# Side-chain swaps in a minibinder for a DUF6598 protein

The target was a DUF6598 domain-containing protein from Panicum miliaceum: MDVGLMYSVIKRTTSVSRLSKVDLIFAYVKKALEGTIEIRVLSGPDAFYGNISACTTEVPSHILLYDSDVHGANTLGNDRVIQLLRRVVAVSVDQMLIFHINARNSDQDANINHYICDFTPLMKGSDKLEITCGVYKLQIKVTWSTLLLK

The starting binder had 83 residues: NSEPVDVLVVTMSVEKRSKKITKEDIIENIKKNLKKFKKMMPVSKKVLEKIFNLLKGDVEEVIAALKKPDVTKFSVNIFVPVN

Predicted structure:
């Protein structure tokens, strides 16, 4: 247990059938904090055109949080919160949560605006950033907890 | 009161090979993957059952996404405390 305390261990398994291929990627995250993510469109179109993903410095696999090409670019509700696929992440106290945001100004625009930001995990409480990505002004909020993940 | 705990992050990526993809097929592939994982890493049966149940719980979302004609691959993540 000596040297491995500083590193995530990644294992991968694959199973293939006639109908599907399923990959599992296993990452061990030491001293994890739970982060709950909310992303709100403060300014911009009534739908988010693009994708949003997250990773950490130690777990390089991206977690897809939103993709308008997969879910459809549905009109945002009155609260203008993007309906994420996953809102909860696990981040080691020693790592950073990194967001990758790719936005188009409209559904038909071929140009993609890219934004990357990071959050340092907290033992509790919330942290937030306002960012601009193309025509979008977004508020990214992460609420941190030491509660057991379920 | 609580301290950070170690967790196992499991990313499941499912690729559609047939439009006739079913949740039962995906669940069987999950079982095969976990059997392989057990040989790679000594984790408790309790942890393996938790992983299975959480991944199984996401299969409906995976199927719904893959039923769309332009979606061929979809991924989900789970987080499991390890002990």
């Amino acid at each position: 247990m000596d040297v491995g305390l500083m590193y995530s261990v990644i294992k991968r398994t694959t199973s293939v059938s006639r109908l599907s291929k399923v990959d599992l990627i296993f990452a061990y995250v030491k001293k994890a904090l739970e982060g709950t993510i909310e992303i709100r469109v403060l300014s911009g179109p009534d739908a988010f055109y693009g994708n949003i993903s997250a990773c950490t410095t130690e777990v390089p696999s991206h977690i897809l949080l939103y993709d308008s090409d997969v879910h459809g670019a549905n009109t945002l509700g009155n609260d203008r919160v993007i309906q994420l696929l996953r809102r909860v992440v696990a981040v080691s106290v020693d790592q950073m949560l990194i967001f990758h945001i790719n936005a188009r100004n409209s559904d038909q625009d071929a140009n993609i605006n890219h934004y990357i930001c990071d959050f340092t995990p907290l033992m509790k409480g919330s942290d937030k950033l306002e960012i601009t990505c193309g025509v979008y002004k977004l508020q990214i909020k992460v609420t941190w907890s030491t509660l057991l993940l379920k | 009161n609580s301290e950070p705990v170690d967790v196992l992050v499991v990313t499941m990526s499912v690729e559609k090979r047939s439009k006739k993809i079913t949740k039962e097929d995906i669940i069987e592939n999950i079982k095969k993957n976990l059997k392989k994982f057990k040989k790679m890493m000594p984790v408790s049966k309790k942890v393996l059952e938790k992983i299975f149940n959480l991944l199984k719980g996401d299969v409906e979302e995976v199927i719904a996404a893959l039923k769309k004609p332009d979606v061929t691959k979809f991924s989900v993540n789970i987080f499991v405390p390890v002990n």

The binder's first strand paired, backbone to backbone, with the target strand running from Lys21 to Val29. Its first helix lay against target Thr13, Leu24 and Phe26, and its second strand reached target Ile63 and Ala90.

All structures were computed, and binding effects were judged by a model's score for the interface, not by experiment. Each round changed the binder and compared it with the reference, the best design so far.

## Round 1: Val7 to Ile, Lys20 to Arg

Isoleucine in place of Val7, with arginine in place of Lys20, was predicted to be tolerated, without gain. The longer strand residue kept target Val29 and Ala32 and also reached Leu148. Loop position 20 only grazed the target. The starting design remained the reference.

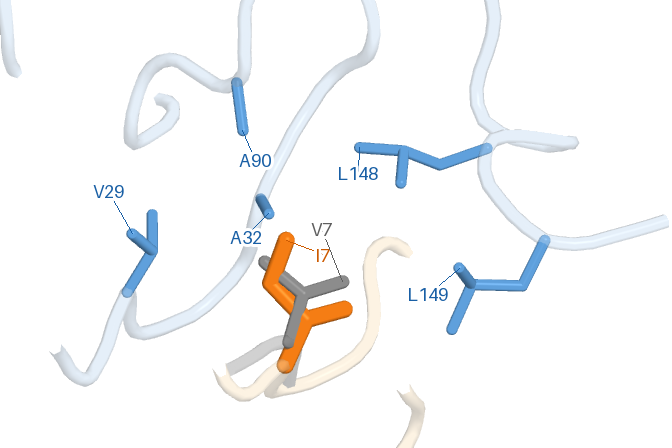
Isoleucine (orange) in place of Val7 (gray), with target Val29, Ala32 and Leu148 in blue. Throughout, dashed lines are the polar contacts of just the one model drawn; the text follows the consensus of the predictions, so the two can differ.

## Round 2: Ser2 to Lys, Phe37 to Tyr

Lysine in place of Ser2 and tyrosine in place of Phe37 left the score essentially level. Position 2 shifted from target Thr146 to Leu147. The helix tyrosine kept target Phe26 and added Lys11, but binder Glu61 lost its salt bridge to target Arg86.

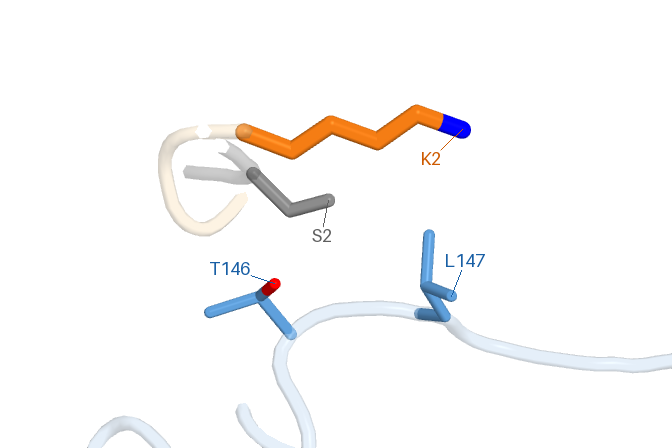
Lysine in place of Ser2, near target Thr146 and Leu147.

## Round 3: Leu8 to Met, Val9 to Leu

Methionine in place of Leu8, with leucine in place of Val9, was superior by the score and became the reference. These strand residues still met target Phe26 and Val29, respectively, while binder Phe37 and Met40 gained target Lys11. Longer hydrophobic side chains may have settled the interface differently, though neither swap was tested alone.

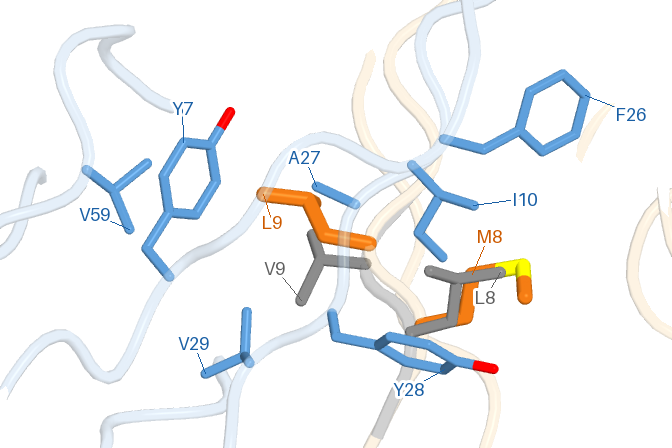
Methionine in place of Leu8 and leucine in place of Val9, beside target Phe26 to Val29.

## Round 4: Ser2 to His, Val14 to Ile

Histidine in place of Ser2 and isoleucine in place of Val14 were predicted to be neutral. Position 2 stayed at the fringe, and strand position 14 rested on target Val22 with or without the extra carbon.

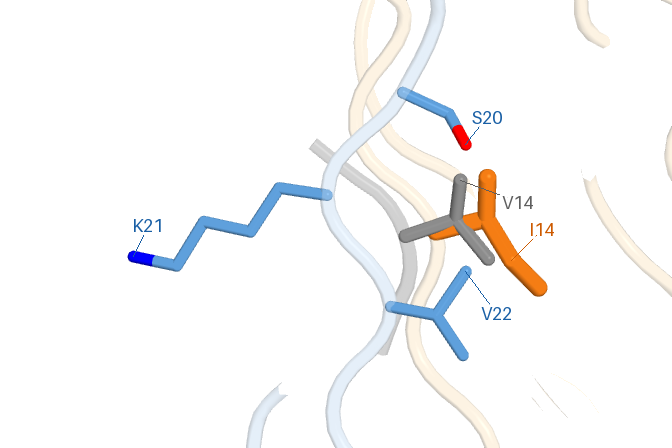
Isoleucine in place of Val14, beside target Val22.

## Round 5: Glu3 to Lys, Glu61 to Asp

With lysine in place of Glu3 and aspartate in place of Glu61, the score hardly moved. Position 3 made little contact. In the second helix, the shorter acid lost the salt bridge to target Arg86 and the packing against His71 and Leu85, suggesting that these contributed little.

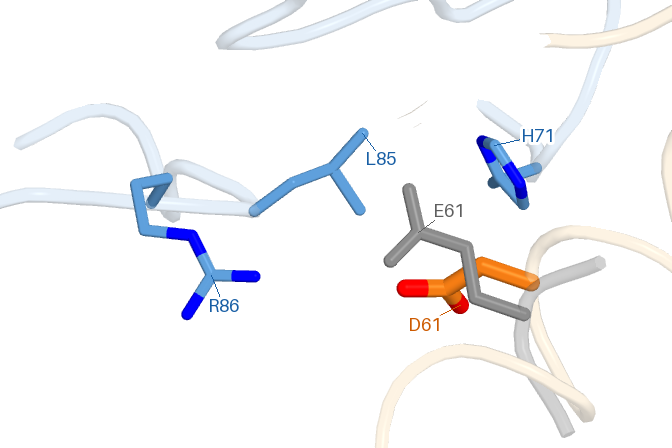
Aspartate in place of Glu61, near target His71, Leu85 and Arg86.

## Round 6: Leu9 to Val, Phe79 to Tyr

Valine in place of Leu9, with tyrosine in place of Phe79, was inferior by the score. Valine retained target Val29, while the second-strand tyrosine exchanged target Ile63 for Leu149. Its hydroxyl may have suited this hydrophobic patch poorly, but undoing the earlier swap at position 9 could also have been responsible.

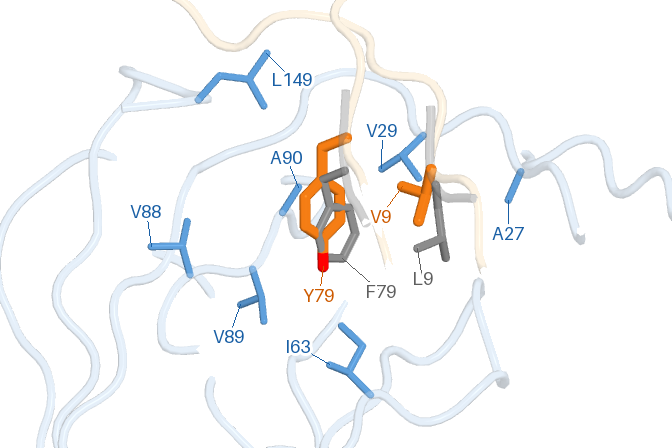
Tyrosine in place of Phe79 and valine in place of Leu9, with target Val29, Ile63 and Leu149.

## Round 7: Val5 to Ile, Asn77 to Ser

Isoleucine in place of Val5 and serine in place of Asn77 were predicted to be advantageous and were carried forward. Loop position 5 kept its backbone bond to target Ala32 but lost Leu148. Strand position 77 still met target Ile63 and Arg86, and binder Leu9 shifted from target Val29 to Ile63. The small serine may have made room for that shift.

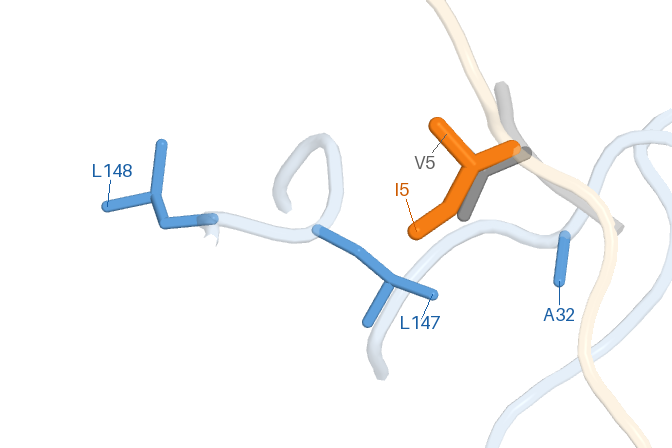
Isoleucine in place of Val5, near target Ala32 and Leu148.

## Round 8: Ser2 to Gly, Met8 to Ile

Glycine in place of Ser2, with isoleucine in place of Met8, scored about level with the reference. Glycine gave up a hydrogen bond to target Thr146. Isoleucine packed against target Phe26 as methionine had, so another hydrophobic shape apparently served.

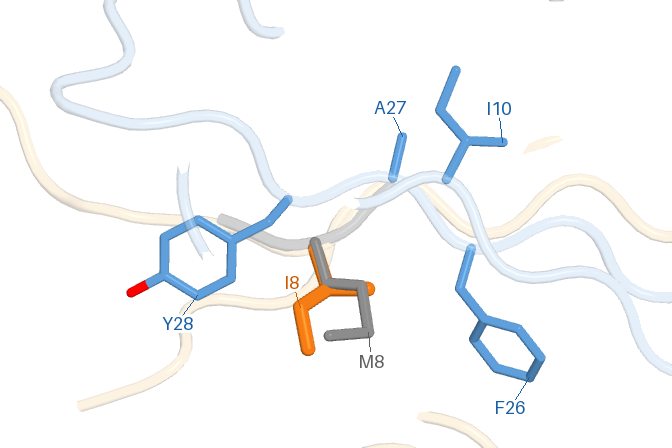
Isoleucine in place of Met8, beside target Phe26.

## Round 9: Glu15 to Leu, Lys20 to Met

Leucine in place of Glu15 and methionine in place of Lys20 were predicted to be tolerated but were not kept. Leucine added packing against target Lys21 and preserved the backbone bond, which needs no particular side chain. Position 20 remained peripheral.

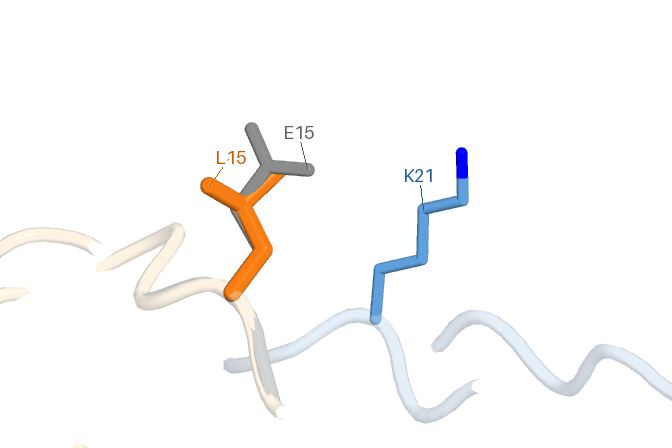
Leucine in place of Glu15, beside target Lys21.

## Round 10: Lys20 to Ala, Asn33 to Asp

Alanine in place of Lys20 and aspartate in place of Asn33 made no clear difference to the score. Alanine had little contact to lose. The helix aspartate, lacking asparagine's donor group, dropped hydrogen bonds to target Thr13 and Val22 but formed new ones to Ser15, perhaps an even exchange.

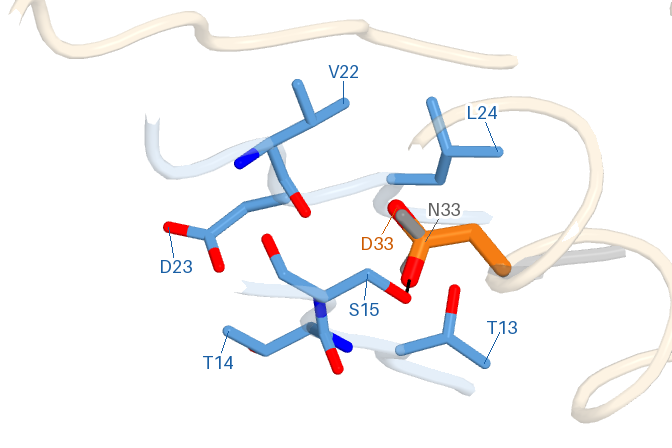
Aspartate in place of Asn33, near target Thr13, Ser15 and Val22.

## Round 11: Leu9 to Met, Val10 to Arg

Methionine in place of Leu9, with arginine in place of Val10, was predicted to be severely damaging. Methionine added target Ala27 and Val59. Arginine still touched target Phe26, but binder Leu34 lost that ring and binder Asp58 lost its salt bridge to target Arg86. A long, charged side chain plausibly disrupted the hydrophobic packing around the ring.

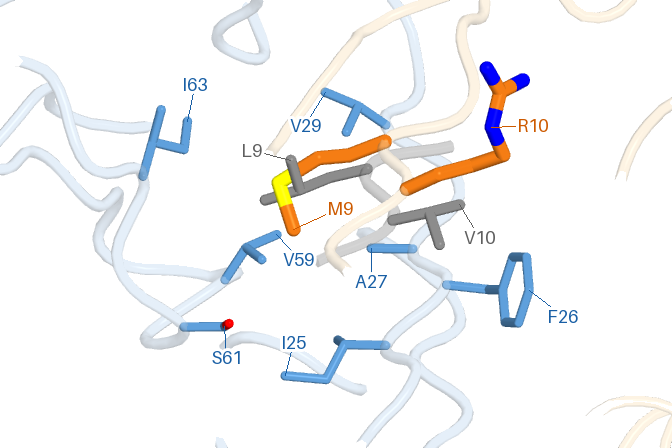
Methionine in place of Leu9 and arginine in place of Val10, with target Phe26, Ala27 and Val59.

## Round 12: Val10 to Tyr, Leu55 to Phe

Tyrosine in place of Val10 and phenylalanine in place of Leu55 proved far inferior by the score. Tyrosine kept target Phe26, and the second-helix phenylalanine kept target Leu24, yet binder Leu34 again lost the Phe26 contact. Crowding at position 10 would explain this round and the previous one, although each included a second swap.

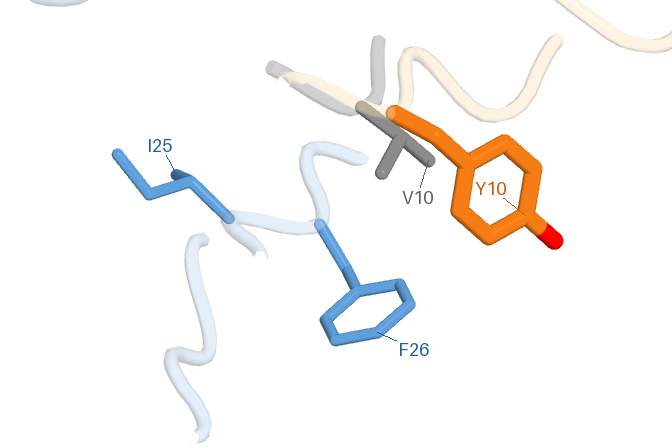
Tyrosine in place of Val10, beside target Ile25 and Phe26.

## Round 13: Asn29 to Leu, Asn33 to Glu

Leucine in place of Asn29 and glutamate in place of Asn33 were predicted to be neutral. Leucine replaced hydrogen bonds to target Ser15, Ser17 and Ser20 with packing alone, while glutamate kept the bond to target Thr13. This face of the first helix seemed to accept varied chemistry.

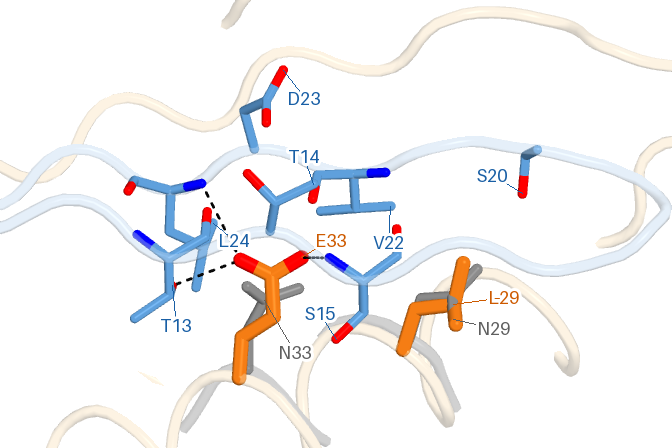
Leucine in place of Asn29 and glutamate in place of Asn33, near target Thr13, Ser15 and Ser20.

## Round 14: Lys16 to Met, Arg17 to Met

The score was practically unchanged by methionine in place of both Lys16 and Arg17. Position 16 only brushed the target. Loop position 17 lost target Val16 and Ser17 but kept its backbone bond to Leu19, so neither positive charge appeared necessary.

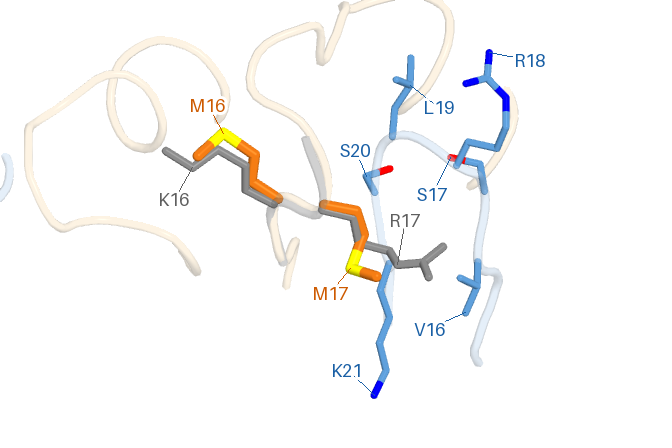
Methionine in place of Lys16 and Arg17, along target Val16 to Lys21.

## Round 15: Thr11 to Ile, Val76 to Thr

Isoleucine in place of Thr11, with threonine in place of Val76, was superior by the score and gave a new reference. Isoleucine, branched like threonine and well suited to a strand, kept the backbone bond to target Ile25 and added packing against Ser61. Position 76 stayed only marginally in contact, making isoleucine the likelier, though unproven, contributor.

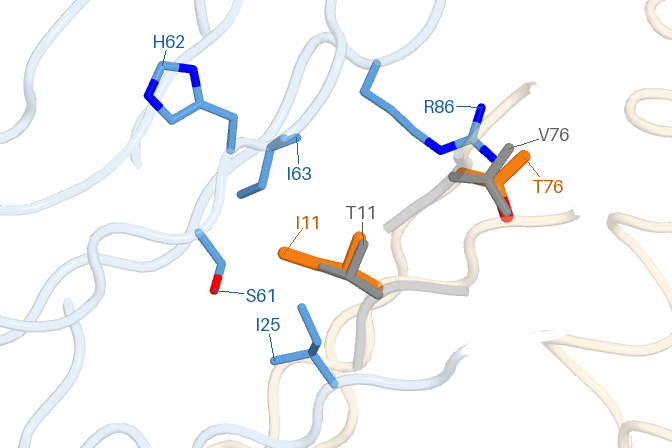
Isoleucine in place of Thr11 and threonine in place of Val76, with target Ile25, Ser61 and Arg86.

## Round 16: Met8 to Lys, Ser77 to Ile

Lysine in place of Met8 and isoleucine in place of Ser77 were predicted to be strongly damaging. Methionine had covered target Phe26, Ala27 and Tyr28, whereas lysine touched only Tyr28. Isoleucine kept target Ile63 but lost the backbone bond to Arg86, and binder Leu9 and Phe79 both left that isoleucine of the target. Charge at position 8, crowding at position 77, or both may have been the cause.

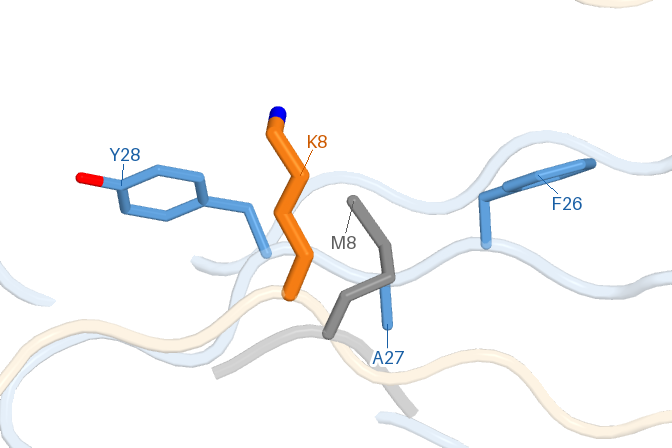
Lysine in place of Met8, beside target Phe26, Ala27 and Tyr28.

## The final design

The best design, from round 15, carried Ile5, Met8, Leu9, Ile11, Thr76 and Ser77. It was far superior to the start by the score, and its interface was predicted with confidence.

Its sequence was: NSEPIDVMLVIMSVEKRSKKITKEDIIENIKKNLKKFKKMMPVSKKVLEKIFNLLKGDVEEVIAALKKPDVTKFSTSIFVPVN

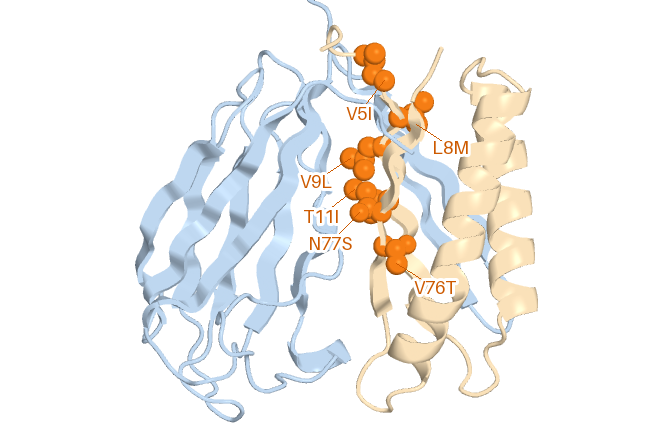
The final complex, with the target pale blue, the binder pale orange and the changed side chains as orange spheres.

## What the target wanted

The predictions favored a strand paired with target Lys21 to Val29 and lined with aliphatic side chains. On the binder, that meant a hydrophobic residue at position 8 and a compact valine at 10 against target Phe26, with isoleucine at 11 reaching target Ser61. Around target Ile63, they favored binder Leu9, Phe79 and a small, polar Ser77. Binder positions 2, 3, 15 to 17, 20, 29, 33 and 61 accepted the alternatives tried.

Since the swaps came in pairs, the cautions remained inferences. The predictions argued against charge at binder position 8, large side chains at 10 and a bulky hydrophobic residue at 77, and less firmly against phenylalanine at 55 and tyrosine at 79.